The binder covered a largely helical surface of a SKP1-like protein from Camelineae, together with adjoining loops in the C-terminal part of the chain. This surface combined exposed nonpolar side chains with acidic and basic ones. All structures and effects described here were computed, and none was confirmed by experiment.

Target sequence: MSAKIIKLKSSDGESFEIKEEAARQSQTIFHLIDDDCTDKEIPVPNVTGKILSMVVEYLNKHHVGDANPSTDEDLKKWDAEFMQIDQSTIFDLIMAANHLNIKSLTDLTCQTVADMIKEETPKQIRQRFNIENDFTPEEEKAVLKNYQKAFE

Starting binder sequence: RLRRRLERGRRRARRRGDDVAVQRYDILLLVYDNFDRQARESAPPGESEEAREARVEEPMLGRPQFALLARQ

Structure prediction before any mutation:
């Protein structure tokens, strides 16, 4: 199998190159390759160059054709560092991963959001997502029982 | 049950024109649906819908936290 290069273009006009084998991790991109888009730039709508560069970096790190394959431990450490980004970027990345149907990146970003919520108080969650508390006192009591340790 | 609360919150945000809130509900729905898909792919034979729902919602810090987010 030859090392074919796939050209991608972000919604704001930036161009990126990626090996076909790495691009196969995206079902959306892979289907466009199968549609005979050999030398054309494949437009990636609604994904900025900033976000697309991060997607390409992720795909390159995680494809199996690496001459020096990473261990599972190396990938876990890399993923943790990769997710040390601001909230708006994580939100953009999860939307891009879902749009491009990249299962492992979708799993990683979704887990990151879930972990943020798991460790936060209800007040912190409301601030993060900019929503108001409209629980009744009875509903709030039920929620607070699950966080009784947090008052200590 | 959690999914319906998130959908209602999104509908309310859409009705009042709060595009930022709509996006945030969309993100939470994607997180929920991703865990729901994983739970269905690993479901043991004969598992009840209630048991599968619990496996989806537990990683998201339980239903009360998401209910707080979804209600606004």
């Amino acid at each position: 199998m030859s090392a074919k290069i796939i050209k991608l273009k972000s919604s704001d006009g930036e161009s990126f190159e990626i090996k076909e084998e790495a691009a196969r991790q995206s079902q959306t991109i892979f289907h466009l390759i199968d549609d005979d888009c050999t030398d054309k730039e494949i437009p990636v709508p609604n994904v900025t160059g900033k976000i697309l560069s991060m997607v390409v970096e992720y795909l390159n790190k995680h494809h199996v054709g690496d001459a020096n394959p990473s261990t599972d431990e190396d990938l876990k450490k890399w993923d943790a560092e990769f997710m040390q980004i601001d909230q708006s970027t994580i939100f953009d990345l999860i939307m891009a991963a879902n749009h491009l149907n990249i299962k492992s990146l979708t799993d990683l970003t979704c887990q990151t959001v879930a972990d943020m919520i798991k460790e936060e108080t209800p007040k912190q969650i409301r601030q993060r997502f900019n929503i108001e508390n409209d629980f009744t006192p009875e509903e709030e009591k039920a929620v607070l029982k699950n966080y009784q340790k947090a008052f200590e | 049950r959690l999914r319906r609360r998130l959908e209602r919150g999104r509908r309310r945000a859409r009705r009042r024109g709060d595009d930022v809130a709509v996006q945030r509900y969309d993100i939470l729905l994607l997180v929920y649906d991703n865990f729901d898909r994983q739970a269905r792919e690993s479901a043991p034979p004969g598992e009840s819908e209630e048991a599968r729902e619990a496996r989806v919602e537990e990683p998201m810090l339980g239903r009360p936290q998401f209910a707080l987010l979804a209600r606004q």

Residues numbered up to 72 belong to the binder, and all higher numbers to the target. Each variant was built on and compared with the reference, the best design at that point, beginning with the starting minibinder.

## Variant 1: V31F, L68H

Binder V31, in helix 2, lay against target C110 and V113, while L68, in helix 3, touched P122 and F135. The V31F/L68H variant was predicted to be a weaker binder than the reference and was discarded. It could not be placed reliably on the target. Phenylalanine may have crowded the valine site, or histidine may have been too polar for its surroundings.

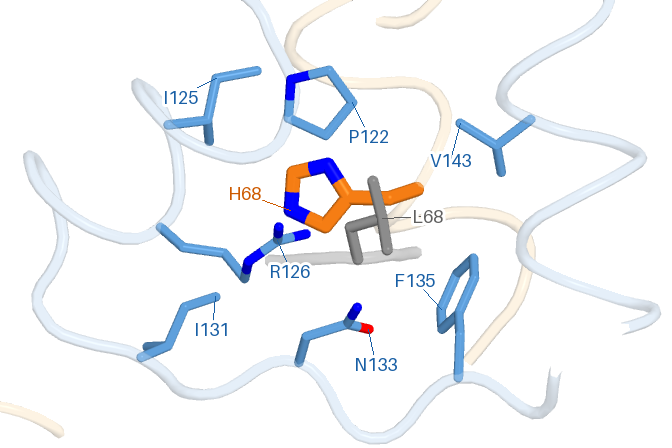
L68H superimposed on the reference pose near target P122 and F135, with the old side chain gray, the new one orange and target residues blue. Each close-up shows one of several predicted models, with close polar atoms joined by dashes; the text counts only contacts that most of the models share.

## Variant 2: F35Y, F66Y

Binder F35 rested on target A114, and F66 on I117. When both became tyrosine, modelled binding stayed about level, and the reference stood. Each ring kept its partner, suggesting that the added hydroxyls were accommodated but offered little.

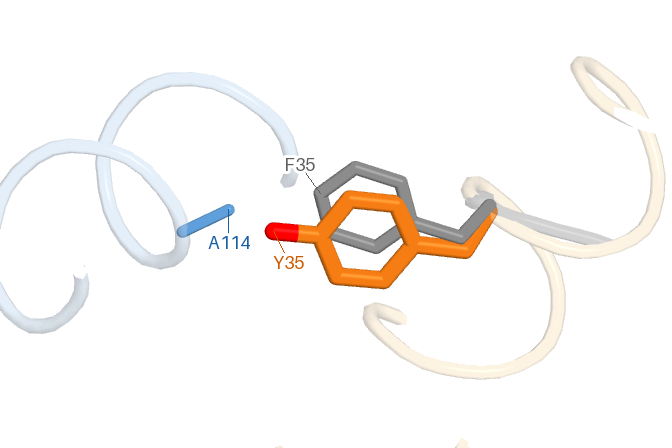
F35Y beside target A114, with the earlier binder superimposed on the new pose.

## Variant 3: R24H, A70P

Binder R24, in helix 2, contacted target F129, and A70, in the C-terminal loop, grazed I131. The R24H/A70P variant performed better than the reference in prediction and replaced it. H24 lay against both F91 and F129 and hydrogen-bonded to the F129 backbone, while P70 settled onto I131. A compact polar ring plausibly suited this aromatic site, although proline may also have helped by stiffening the loop.

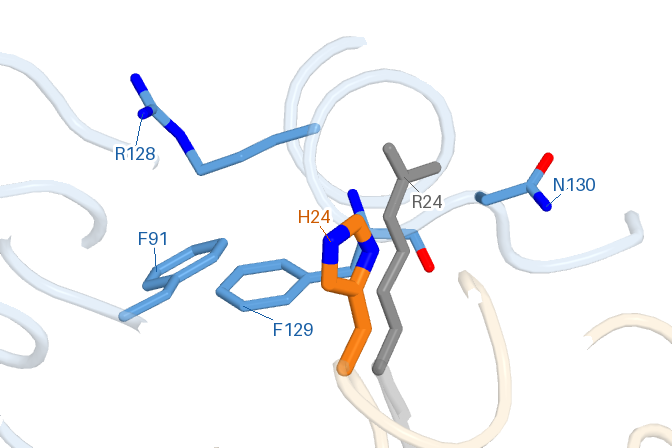
R24H among target F91, R128, F129 and N130.

## Variant 4: I27M, N34I, P64I

Binder I27 sat against target F91, I94 and M95; N34 hydrogen-bonded to D107 and touched C110; and P64 met Y147. The triple variant lost predicted affinity and was dropped. No dependable pose emerged. Flexible methionine may have fitted the isoleucine site poorly, or I34 may have been too bulky and nonpolar beside D107.

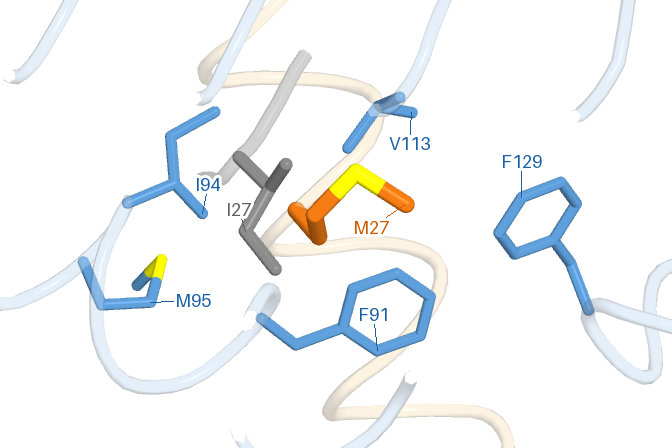
I27M near target F91, I94 and M95.

## Variant 5: Y25F, I27Q

Binder Y25 touched target I131, and I27 occupied the patch formed by F91, I94 and M95. With Y25F and I27Q, the design was computed to be a weaker binder, so the reference was retained. Its placement was uncertain. Putting a polar amide into a hydrophobic patch seemed more costly than removing a tyrosine hydroxyl.

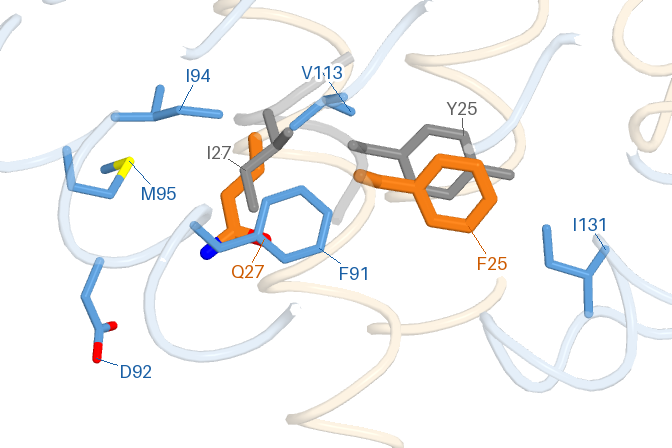
I27Q and Y25F with target F91, I94, M95 and I131.

## Variant 6: Y25F, E41T, R71T

Besides the contact of binder Y25 with target I131, E41 brushed K103, and R71 lay on F135 and formed a salt bridge with E139. On making Y25F, E41T and R71T, predicted binding stayed put, as did the reference. F25 still touched I131, T41 had no consistent partner, and T71 only skimmed F135. The salt bridge thus appeared dispensable, and the tolerance of Y25F pointed to I27Q as the liability in variant 5.

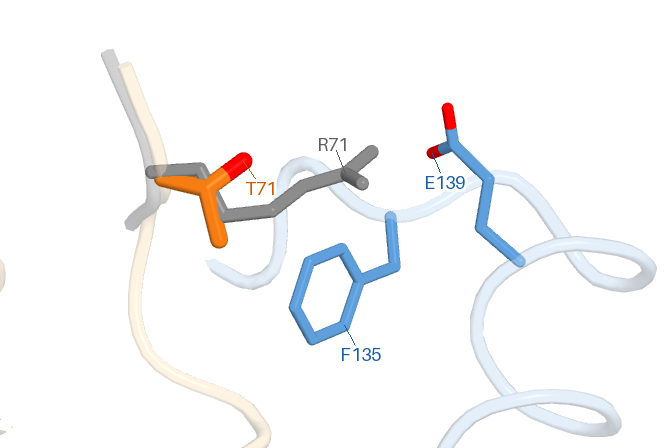
R71T beside target F135 and E139.

## Variant 7: Q23R, F66L

Binder Q23, in helix 2, scarcely reached target D92, whereas F66 rested on I117. The Q23R/F66L variant outperformed the reference in the model and was carried forward. R23 formed a salt bridge with D92, L66 had no stable contact, and binder Q38 gained a hydrogen bond to D107. Charge pairing was the likeliest benefit, though neither mutation was tested alone.

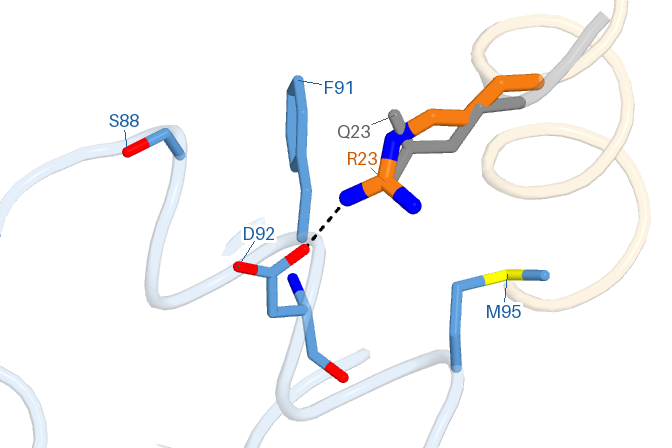
Q23R near target S88, F91, D92 and M95.

## Variant 8: R12M, L61W

Binder R12, in helix 1, formed a salt bridge with target D134, and L61, in helix 3, touched I117. The R12M/L61W variant kept its predicted affinity and was not adopted. M12 made no lasting contact, while W61 remained on I117. Either both changes mattered little, or the larger ring offset the lost ion pair.

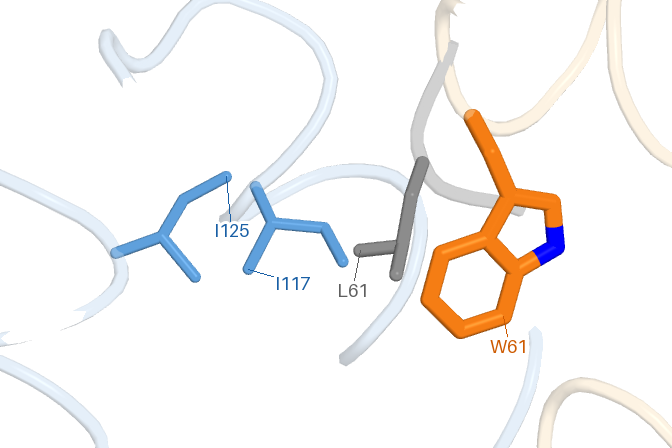
L61W beside target I117 and I125.

## Variant 9: F35L, L68I

Binder F35 lay on target Q111 and A114, and L68 on L144. The F35L/L68I variant was predicted to bind about as effectively as the reference, which remained in place. The pose shifted: L35 kept A114, I68 grazed F151, and binder M60 reached I117, while I27 lost I94. These exchanges may have balanced, and position 35 did not appear to need a ring.

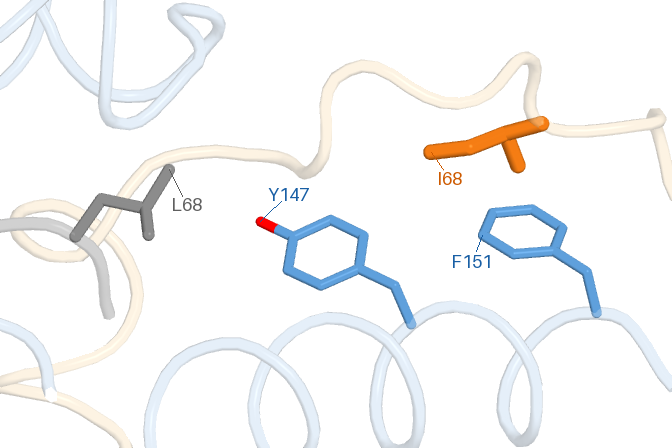
L68I near target Y147 and F151, with the earlier binder superimposed on the new pose.

## Variant 10: R5L, R23E, N34A, L61I

Binder R5 brushed target F135, R23 paired with D92, N34 engaged D107 and C110, and L61 touched I117. With R5L, R23E, N34A and L61I together, computed binding fell sharply, and the variant was set aside. No credible pose was obtained. R23E was the most obvious suspect, since it would turn attraction to D92 into repulsion, but the other mutations could have contributed.

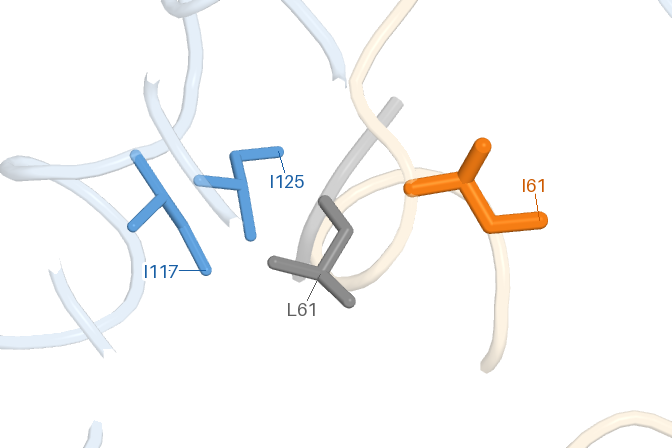
L61I superimposed on the reference pose near target I117 and I125.

## Variant 11: I27F, Q65N

Binder I27 contacted target F91, I94 and M95, and Q65 lay along E120, T121 and I125. The I27F/Q65N variant performed far worse than the reference in prediction and was rejected. Its binding mode was unresolved. As with methionine and glutamine, replacing I27 accompanied a loss, suggesting a site sensitive to shape as well as polarity, although shortening Q65 may also have mattered.

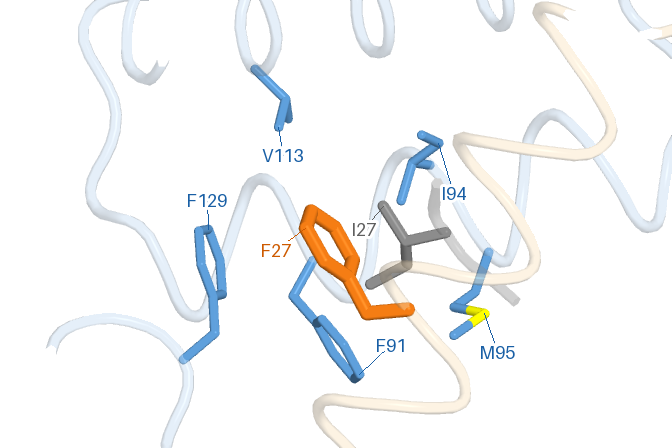
I27F among target F91, I94, M95, V113 and F129.

## Variant 12: Y25L, Q72H

Binder Y25 touched target I131, while the terminal Q72 had no regular partner. The Y25L/Q72H variant retained its modelled affinity, leaving the reference unchanged. L25 preserved the I131 contact and H72 remained unengaged, so an aliphatic side chain apparently sufficed at position 25.

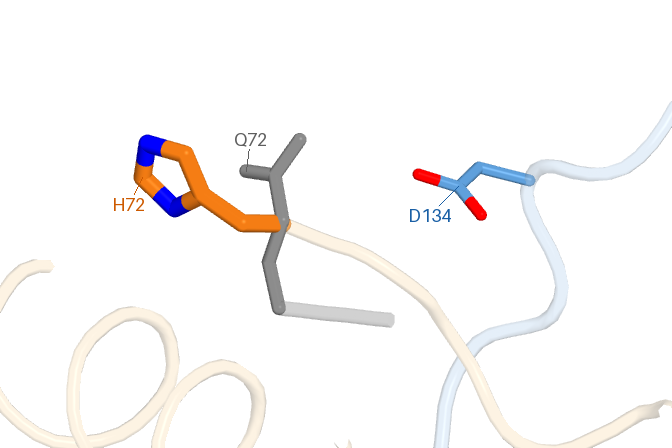
Q72H near target D134.

## Variant 13: R63A, P64L

In binder helix 3, R63 made no persistent contact, and P64 rested on target Y147. The R63A/P64L variant was predicted to be a stronger binder and became the reference. The pose moved, with A63 lightly touching I117, K118, E120 and I125, and L64 grazing I125. Binder A67 also gained I125, and H24 hydrogen-bonded to N130. Removing a long side chain and a helix-straining proline may have let helix 3 seat more favorably.

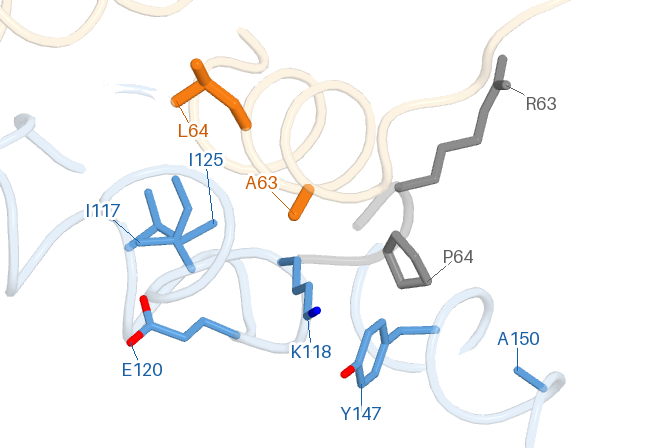
R63A and P64L with target I117, K118, E120, I125 and Y147.

## Variant 14: L30I, N34S, P59E

Binder L30 touched target N98, N34 engaged D107 and C110, and P59 skimmed K118. When L30I, N34S and P59E were introduced, predicted binding went up, and all were kept. I30 reached I94 as well as N98, S34 preserved the contacts of asparagine, and E59 had no steady partner. Added nonpolar packing or the removal of another helical proline could explain the gain, which came despite the loss of hydrogen bonds from binder H24 and Q38.

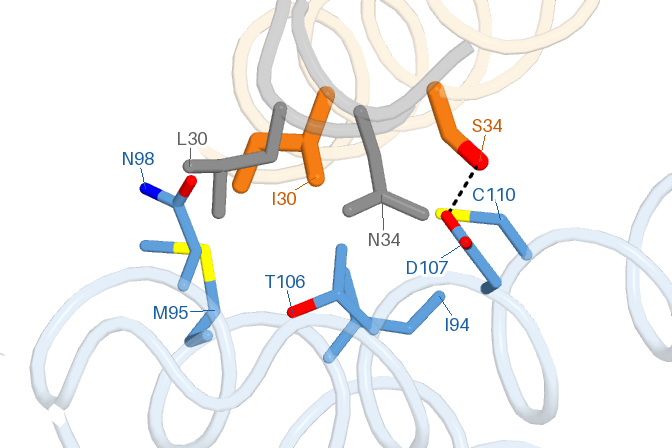
L30I and N34S near target I94, N98, D107 and C110.

## Variant 15: R1S, F35V, M60V, L61F

Binder F35 lay on target Q111 and A114, whereas R1, M60 and L61 now lacked consistent contacts. The quadruple variant performed better than the reference in the model and succeeded it. V60 met K118 and F61 met I117, while V35 only brushed A114 and S1 stayed free. Binder V31 also reached A114, and H24 regained N130. Moving bulk from position 35 to 61 may have improved the fit, but no single mutation could be credited.

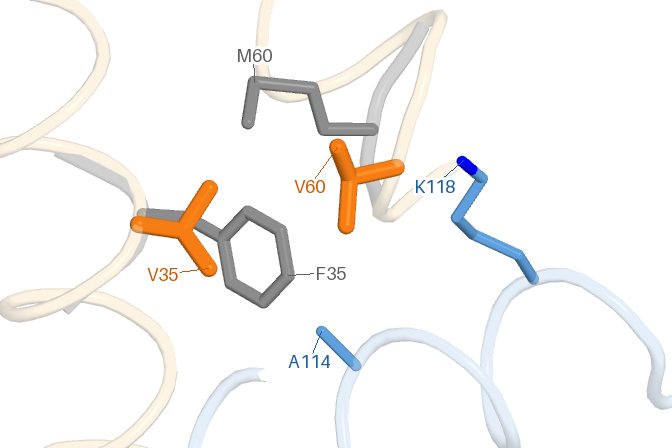
F35V and M60V beside target A114 and K118, with the earlier binder superimposed on the new pose.

## Variant 16: R12L, L68Y

Binder R12 paired with target D134 and touched F135, and L68 lay on I131. The R12L/L68Y variant lost computed affinity and was not kept. L12 was disengaged and Y68 stayed on I131, but binder A67, L69 and P70 lost contacts with N133, Y147 and V143, respectively. Since the D134 salt bridge had been removed without net cost in variant 8, disturbance of the C-terminal segment by tyrosine was a plausible cause.

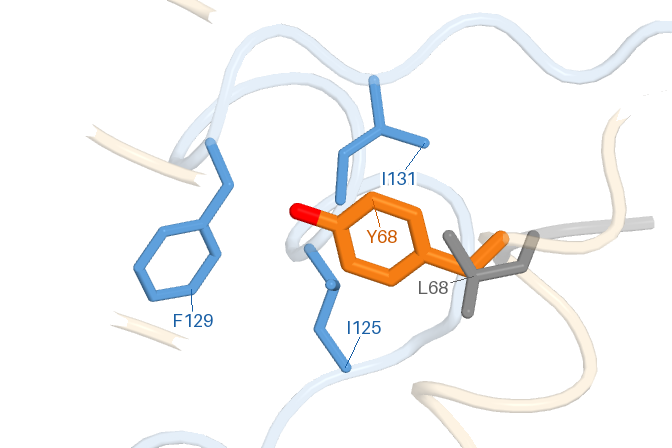
L68Y near target I125, F129 and I131, with the earlier binder superimposed on the new pose.

## Variant 17: I30P, S34N, A63Q

Binder I30 contacted target I94 and N98, S34 engaged D107 and C110, and A63 touched P122. The I30P/S34N/A63Q variant was expected to be a weaker binder, and the reference held. P30 kept only I94, N34 matched the serine contacts, and Q63 hydrogen-bonded to the E120 backbone. Further along helix 2, binder R37, Q38 and E41 lost contacts with K103 or D107, consistent with proline distorting the helix.

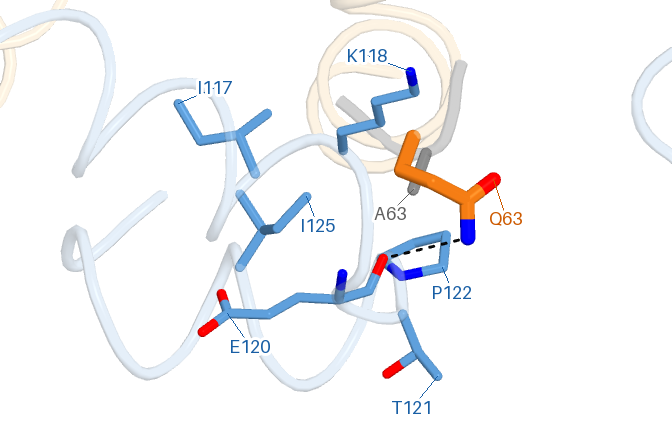
A63Q near target E120, T121 and P122.

## Variant 18: V31I, S34A

Binder V31 sat against target C110, V113 and A114, and S34 hydrogen-bonded to D107 and touched C110. With V31I and S34A, predicted binding held steady, and the reference was retained. I31 exchanged A114 for I94, while A34 kept only C110. The hydrogen bond was therefore either minor or offset by the extra methyl group at position 31.

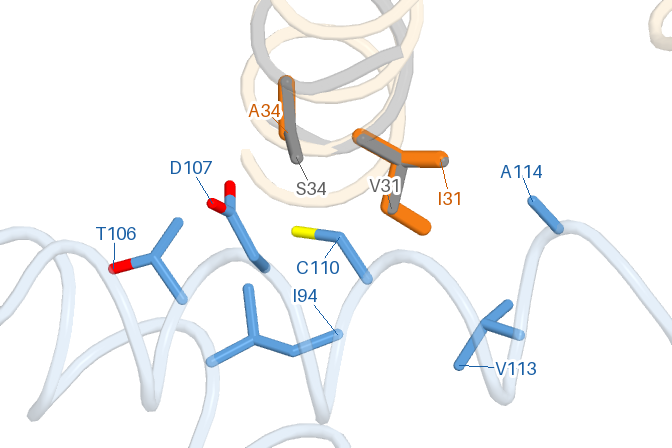
V31I and S34A among target I94, D107, C110, V113 and A114.

## The final design and the target's preferences

Variant 15 was the best design overall, with a confidently modelled interface and predicted binding far better than that of the starting binder. It carried R1S, Q23R, R24H, L30I, N34S, F35V, P59E, M60V, L61F, R63A, P64L, F66L and A70P.

Final binder sequence: SLRRRLERGRRRARRRGDDVAVRHYDILLIVYDSVDRQARESAPPGESEEAREARVEEEVFGALQLALLPRQ

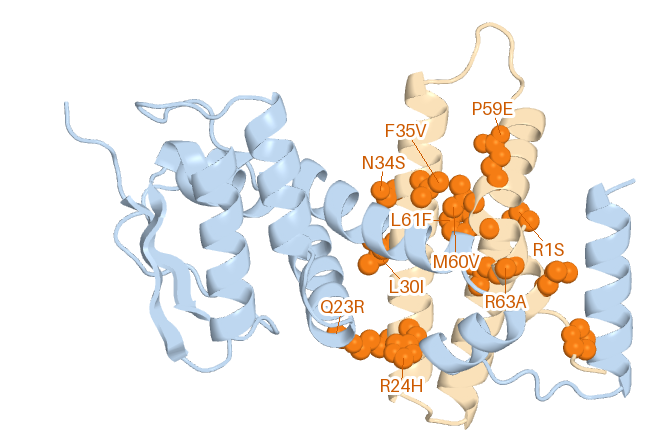
The final complex, with the target pale blue, the binder pale orange and side chains that differ from the start shown as orange spheres.

Because mutations came in groups, individual preferences remained inferences. The predictions favored a hydrophobic face on binder helix 2, with isoleucine at 27 against target F91 and M95, leucine at 28 against F129, isoleucine at 30 against I94, and valine or isoleucine at 31 against C110 and V113. Around this core they favored arginine at 23 opposite D92, histidine at 24 between F91 and F129, and a small residue at 34. Binder R37 and E41 complemented target D107 and K103, while position 35 tolerated several sizes.

On helix 3, the predictions favored nonpolar residues facing target I117, K118, P122 and I125, notably V60, F61, A63 and L64, followed by an aliphatic residue at 68 and proline in the loop at 70. They argued against replacing I27, placing an acid opposite D92, putting proline within the contacting helices, or introducing aromatic rings at positions 31 and 68.